# A nanobody against a Paenibacillus cupin protein

The target is a cupin domain-containing protein from Paenibacillus, and the sequence used may be just one domain of it.

Target sequence: MSNASLSNNIGIWELVEPGVRRKVFEPGRAMMMMEVHFEAGSQSSEHSLPYEQMSYCMKGRFEVVIGGQVHQLSAGKALVIPAGVPHSARALAPGILLDSFTPAR

The binder is a nanobody (VHH) of 114 residues, numbered sequentially rather than by an antibody scheme.

Starting design: DVQLQESGGGLVQAGGSLRLSCAASGSIFSTAIVGWWRQAPGKEREFVARISGSGSTRLADSVKGRFTISIDSAENTLALQMNRLKPEDTAVYYCFARDLGTYWGQGTQVTVSS

Here is the predicted structure of the unmutated complex.
């Protein structure tokens, strides 16, 4: 399938939601990582992935909903999201998350 | 590999309706965030609507109240019902699916005449 976007390109910024952009880094054999930039008030869609994820807040403040429970995440802190658990994030200020996943895909 | 195929585009007069469909290979629609973006000539791609596996929806302000997004996970199809169409809705509409990667269809043209 062809497409007209930069999606799936390593190292390329992709607009994934209004106010949310991501850049996917070169995946390793077992892990992958992406950097996600949020405008204030923007929100990622709730979804559930078959991967364990760690979200590290590089900048800003976030409300992260994990399995229906609200967690606060601020700069310098990290959260673990177990595989299969629905989650979403909302930026309370302009923010940056560094998301790591295992296994890679 | 995920393959997405749009259908249902065409020419319609303002005030009319169209229903876009997107078929997918595999079961991507049961696990991914899926939806539609559109691009008018000379403009940047614009978010239209998405639906998550939990059924949660989000629509762009410009289409709220006029467009409805739905998914039939058993048939692995995504639909966009577009009502009260305006000339401003003229664009190529792209189906997308997103998990850790992003997959796009080839697009279907929607043209709304005044």
């Amino acid at each position: 399938m062809s497409n007209a976007s930069l999606s799936n390109n390593i190292g390329i910024w992709e607009l994934v939601e209004p106010g949310v952009r991501r850049k996917v880094f070169e995946p390793g054999r077992a892990m992958m990582m992406m950097e996600v930039h949020f405008e204030a008030g923007s929100q990622s869609s709730e979804h559930s992935l078959p991967y364990e994820q760690m979200s590290y807040c590089m900048k800003g403040r976030f409300e992260v909903v994990i399995g229906g429970q609200v967690h606060q995440l601020s700069a310098g802190k990290a959260l673990v999201i177990p595989a299969g658990v629905p989650h979403s994030a909302r930026a309370l200020a302009p923010g940056i998350l560094l998301d790591s996943f295992t296994p890679a895909r | 590999d995920v393959q997405l195929q749009e259908s249902g585009g065409g020419l319609v007069q303002a005030g009319g309706s169209l229903r876009l469909s997107c078929a997918a290979s595999g079961s991507i629609f049961s696990t991914a965030i899926v939806g539609w973006w559109r691009q008018a000539p000379g403009k940047e791609r614009e978010f239209v609507a998405r639906i998550s596996g939990s059924g949660s929806t989000r629509l762009a302000d410009s289409v709220k109240g006029r467009f409805t997004i739905s998914i039939d996970s058993a048939e692995n199809t995504l639909a966009l019902q577009m009502n009260r169409l305006k000339p401003e809705d003229t664009a190529v509409y792209y189906c997308f699916a997103r998990d850790l990667g992003t997959y796009w269809g080839q697009g279907t043209q929607v043209t709304v005449s005044s």

The site on the target combines strand residues, including Glu14 to Glu17 and Arg22, with a loop running from Ser45 to Tyr51. Hydrophobic side chains come from the target's Met32 and Phe101. None of these binders has been made or tested, so every structure and binding effect here is a prediction.

## Positions across the three CDRs

Q: What do R98T and G101P do together in CDR3?

A: Binder Arg98 forms a salt bridge with target Glu17, hydrogen-bonds to the Val16 backbone and packs against Val16 and the like-charged Arg22. Binder Gly101 only grazes Arg22. The predicted effect is negative, and the starting design remains the running best. The variant cannot be placed reliably on the target. Losing arginine's contacts could be responsible, as could proline's restriction of the loop backbone.

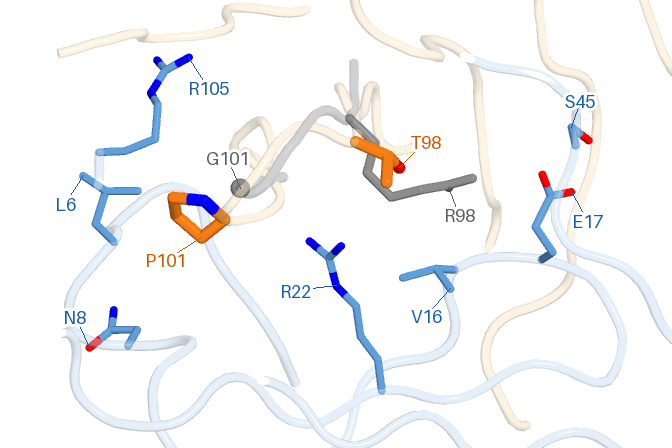
R98T and G101P near target Val16, Glu17 and Arg22, with old side chains in gray, new ones in orange and target residues in blue. Here and below, any dashes link polar atoms that lie close in one sampled model; the text follows the consensus of the predictions, so the two can differ.

Q: How does S52M in CDR2 fare?

A: Binder Ser52 makes only glancing contact with target Glu46. The variant ranks lower and is dropped. No dependable binding mode emerges, perhaps because methionine needs more room than this position offers.

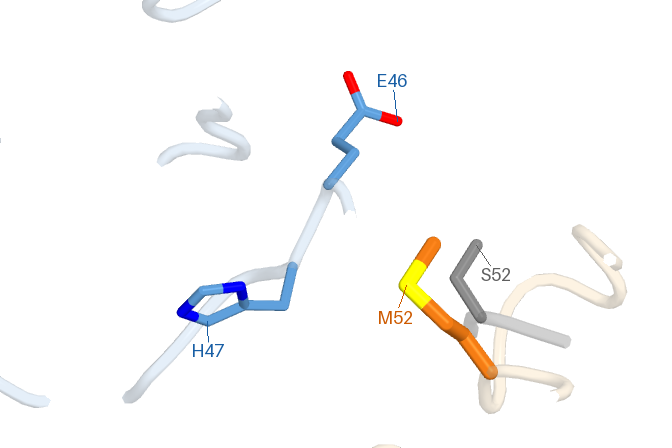
S52M beside target Glu46 and His47.

Q: What happens when A32M in CDR1 is paired with S52T?

A: Binder Ala32 has no consistent contact with the target, and Ser52 just brushes Glu46. The modelled interface improves greatly, and this variant becomes the running best. Yet the binder's new Met32 has no lasting target contact either, and Thr52 only skims Ser45 and Glu46. The contacts do not explain the gain, and this variant alone cannot assign it to either mutation.

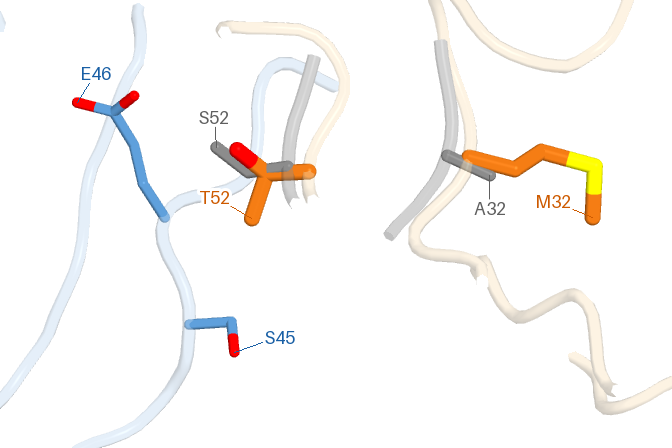
A32M and S52T, shown with target Ser45 and Glu46.

## The arginines beside target Glu17

Q: What does R98L do?

A: Binder Arg98 pairs with target Glu17, bonds to the Val16 backbone and lies against Val16 and Arg22. The ranking is about the same, so the arginine stays. Leu98 keeps the packing but neither polar bond, and binder Arg58 also loses its bonds to Glu17 and Gln43. Elsewhere, binder Gln3, Trp37 and Leu100 gain packing on target Asn3, Glu17 and Leu49, respectively. That packing, with the removal of a positive charge beside Arg22, may offset the losses.

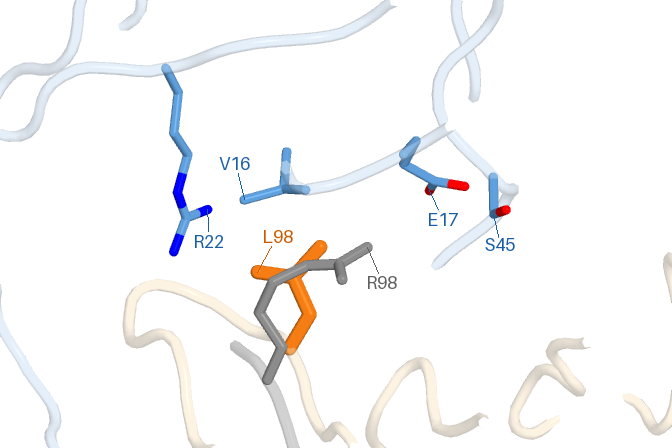
R98L near target Val16, Glu17 and Arg22.

Q: And R58Y, in CDR2?

A: Binder Arg58 makes a salt bridge with target Glu17 and a hydrogen bond to the Gln43 backbone. The result is a large predicted loss, and the mutation is discarded. Tyr58 rests on target Pro18 but makes neither bond, while binder Arg50 stops packing on Ser45. A rigid, neutral ring seems a poor substitute for a flexible, positive side chain beside this glutamate.

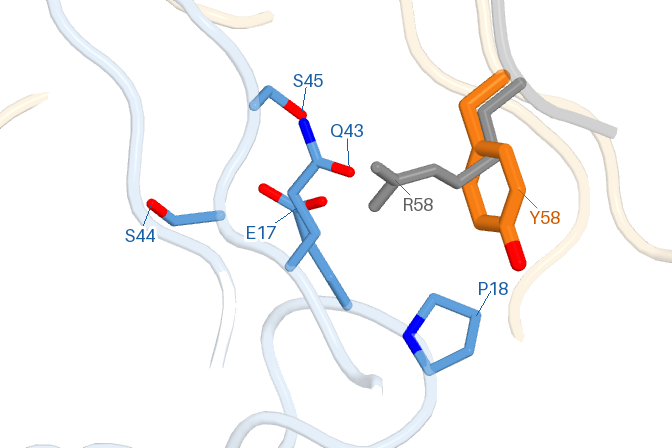
R58Y with target Glu17, Pro18 and Gln43.

## CDR3 around target Arg22

Q: What is the effect of T102D?

A: Binder Thr102 hydrogen-bonds to both Glu14 and Arg22 of the target and packs on Glu14. The modelled interface deteriorates sharply, so threonine is retained. No convincing placement is found for the variant. Aspartate might pair with Arg22, but it probably repels Glu14 and cannot donate a hydrogen bond to it as a hydroxyl can.

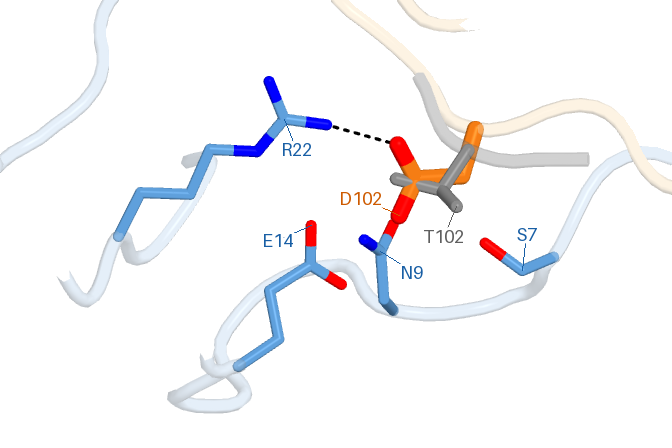
T102D beside target Glu14 and Arg22.

Q: What about T102V at the same position?

A: This mutation swaps the hydroxyl of Thr102, which links target Glu14 and Arg22, for a methyl group. The variant ranks far lower and is set aside. Val102 still packs on Glu14, but both hydrogen bonds disappear. Binder Trp37 and Arg98 lose packing on target Val16 and Arg22, respectively, though Arg98 gains some on Glu17. Since valine has nearly threonine's shape, the hydroxyl is likely what matters.

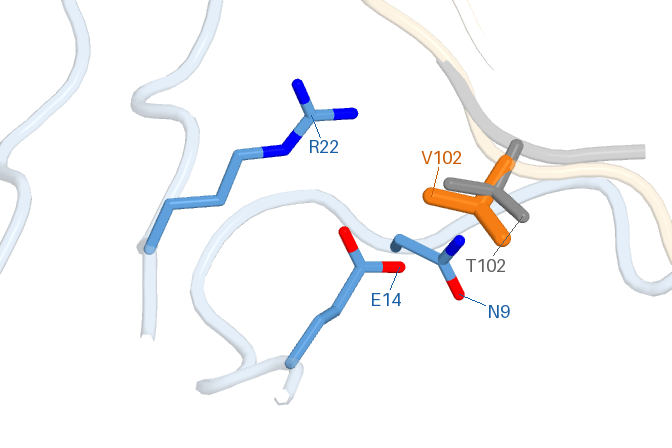
T102V with target Asn9, Glu14 and Arg22.

Q: How does the design respond to Y103N?

A: Binder Tyr103 lightly touches Asn3 and Ser5 near the target's N-terminus. The predicted effect is roughly neutral, and the running best is unchanged. Asn103 makes no persistent contact, which suggests that the ring contributes little in this design.

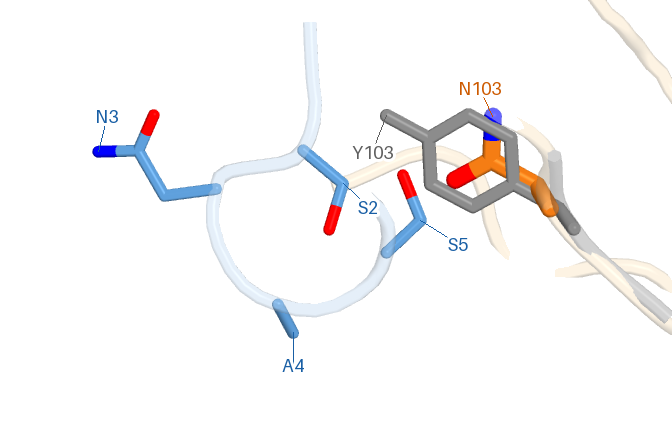
Y103N near target Asn3 and Ser5.

Q: What follows from L100E?

A: Binder Leu100 sits against the target's Met32, Tyr51 and Phe101. The mutation brings a predicted loss and is not kept. Glu100 packs on the same residues, hydrogen-bonds to Tyr51 and makes a backbone bond to Arg22. The likely cost is stripping water from a charged group in hydrophobic surroundings, which the added bonds may not repay.

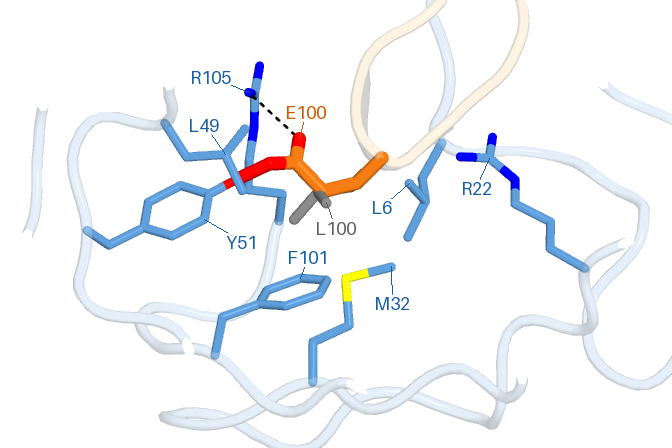
L100E among target Met32, Tyr51 and Phe101.

Q: How does L100F compare?

A: Again the residue replaced is the leucine lying on target Met32, Tyr51 and Phe101. The modelled interface is about as good as before, and leucine stays. Phe100 keeps those contacts, reaches target Met34 and forms backbone hydrogen bonds to Asn9 and Arg22. The patch appears to accept an aromatic ring here, but more contacts do not automatically make a better design.

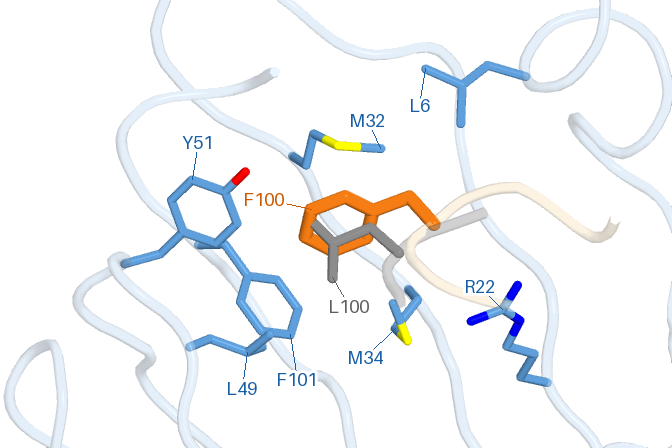
L100F with target Met32, Met34, Tyr51 and Phe101.

Q: What comes of combining D99T and Y103F?

A: Binder Asp99 bonds through its backbone to target Arg22, while Tyr103 is in marginal contact with Asn3 and Ser5. The pair ranks lower, and neither mutation is carried forward. Thr99 preserves the backbone bond, and Phe103 has no regular target contact. The tolerance of Y103N casts some suspicion on the lost aspartate, but the two mutations are not separated and the contacts offer no clear cause.

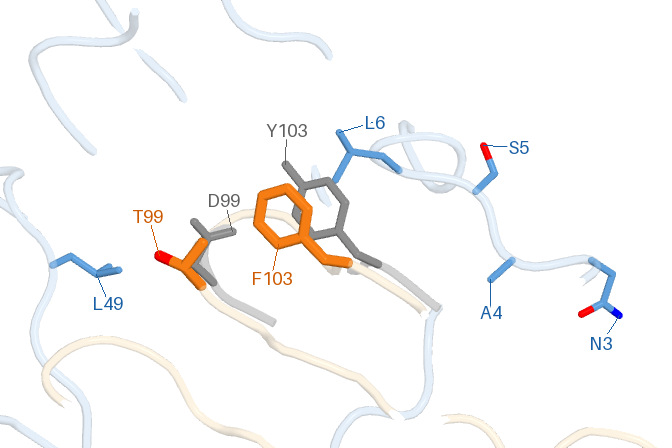
D99T and Y103F, shown with target Asn3, Ser5, Leu6 and Leu49.

## CDR2 and the hydrophobic patch

Q: What does R58A do?

A: Binder Arg58 reaches target Glu17 with a salt bridge and the Gln43 backbone with a hydrogen bond. The modelled interface deteriorates, and arginine is kept. Ala58 has no stable contact with the target, although binder Leu100 and Tyr103 pick up contacts with target Arg105. Together with R58Y, this suggests that arginine's reach and charge are useful here. The bonds may not be the whole explanation, since the R98L variant loses them without an overall penalty.

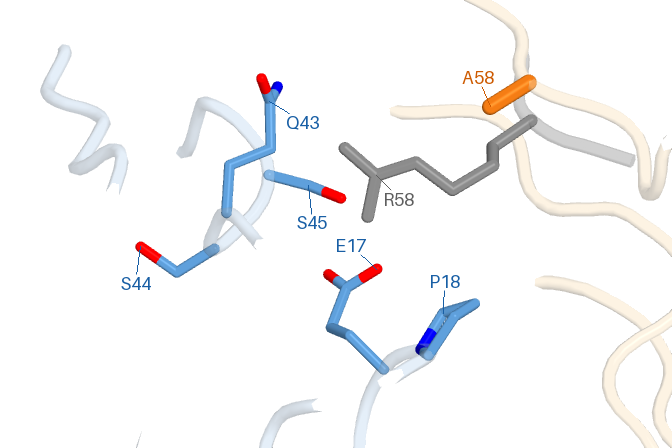
R58A near target Glu17 and Gln43.

Q: How does T52S, which restores the starting residue, turn out?

A: Binder Thr52 is only just within reach of target Ser45 and Glu46. The predicted effect is strongly positive, making this the running best. Ser52 packs on target His47, and binder Thr31 settles against Pro50. Binder Arg50 trades its earlier hydrogen bond to Ser45 for bonds to the backbones of Ser45 and Glu46, while Arg98 loses its salt bridge to Glu17. The smaller serine may let CDR2 fit more closely against the target loop, consistent with the result for S52M.

The design now differs from the start only by A32M, so that mutation accounts for the predicted gain over the start. It presumably acts indirectly, perhaps by shaping the binder's loops.

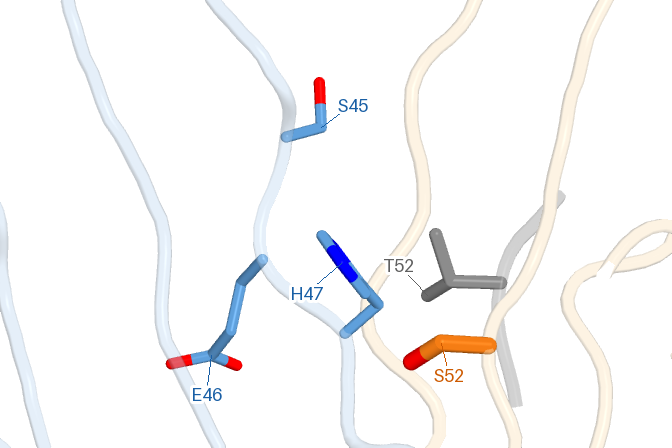
T52S beside target Ser45, Glu46 and His47.

Q: What does L100F do with Ser52 in place?

A: Binder Leu100 now packs on target Met32, Tyr51, Phe101 and Arg105, with a backbone bond to Arg22. The variant ranks lower, so leucine remains. Phe100 again adds Met34 and a backbone bond to Asn9, but gives up Arg105. Three other binder contacts go too: Thr31 with Pro50, Arg50 with the Ser45 backbone, and Asp99 with Tyr51. The larger ring may disturb the fit gained with Ser52, which would explain why it is tolerated in one background and costly in another.

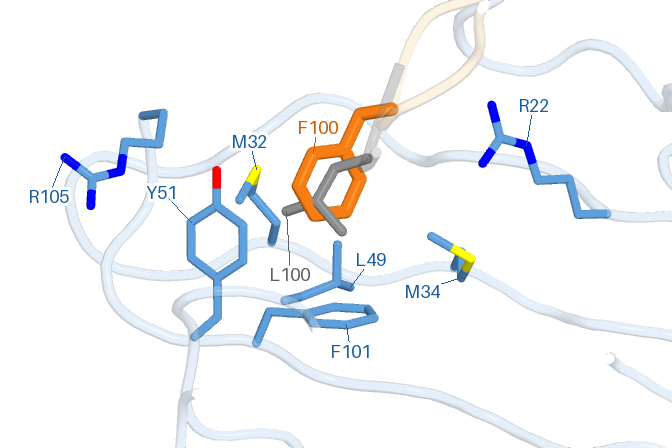
L100F among target Met32, Met34, Tyr51, Phe101 and Arg105.

Q: What is the outcome of G53N in CDR2?

A: Binder Gly53 has no sustained contact with the target. Replacing it gives a predicted loss, and glycine is retained. Asn53 packs on target Ser48 and hydrogen-bonds to its side chain and backbone, while binder Val2 and Gln3 gain contacts at the target's N-terminus. However, binder Arg50 loses its bond to the Ser45 backbone, and Gly101 loses a backbone bond to Arg22. The new bonds may come at the price of a shifted fit, or the turn may need glycine's flexibility.

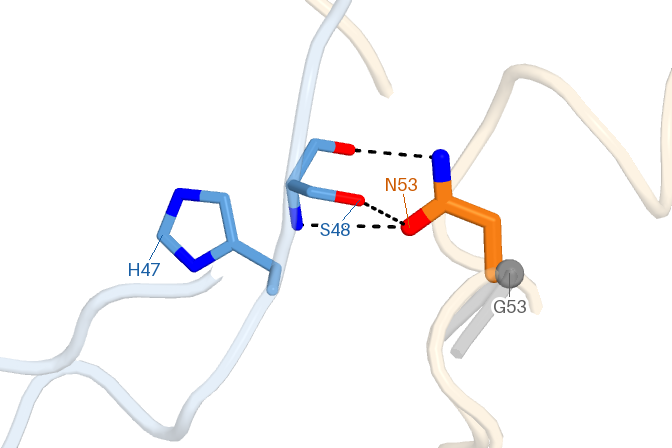
G53N next to target His47 and Ser48.

Q: How does the neighbouring S54T fare?

A: In the running best, binder Ser54 makes only slight contact with target Glu46. The modelled interface improves, and the mutation is carried forward. Thr54 hydrogen-bonds to Glu46 and packs on target His47, Ser48 and Pro86. Binder Ser52 gains a bond to the Glu46 backbone, and Tyr103 packs on target Leu6. Threonine probably suits this spot because it keeps a hydroxyl for the glutamate while adding a methyl group for packing.

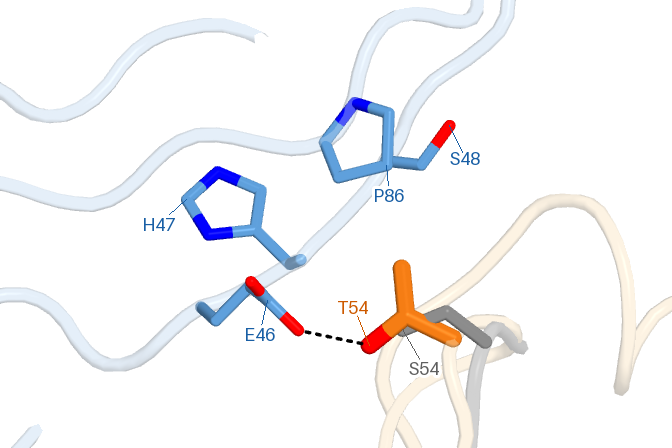
S54T with target Glu46, His47, Ser48 and Pro86.

## What this target wants from a binder

The best design overall carries A32M and S54T. It ranks far higher than the start, and its interface is predicted with confidence.

Final design: DVQLQESGGGLVQAGGSLRLSCAASGSIFSTMIVGWWRQAPGKEREFVARISGTGSTRLADSVKGRFTISIDSAENTLALQMNRLKPEDTAVYYCFARDLGTYWGQGTQVTVSS

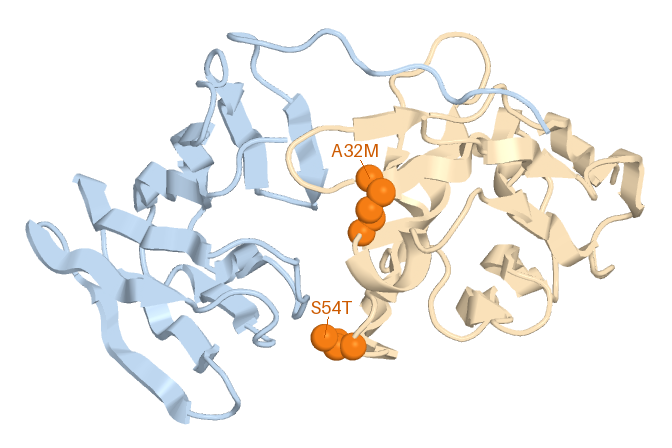
The whole final complex, with the target in pale blue, the binder in pale orange and the side chains that differ from the start as orange spheres.

In CDR3, the predictions favor threonine at 102, whose hydroxyl bridges target Glu14 and Arg22, and leucine at 100, against target Met32, Met34, Tyr51 and Phe101. Asp99, which in the final model bonds to target Tyr51 and Arg105, looks worth keeping, though it is never changed alone. Positions 98 and 103 appear more forgiving, accepting leucine and asparagine, respectively.

In CDR2, they favor arginine at 58, which joins Arg50 in pairing with target Glu17. Along the target loop from Ser45 to Ser48, they favor small residues: Ser52, Gly53 and Thr54. Methionine at binder position 32 is preferred over alanine despite having no steady target contact. Framework Trp37 and Phe47 cover target Leu15, Val16 and Pro18, but their importance is untested.

The predictions argue against a negative charge at 100 or 102, removing the hydroxyl at 102, replacing Arg58, and adding bulk at 52 or 53, or at 100 once Ser52 is in place. They favor a new contact mainly when the surrounding fit survives it.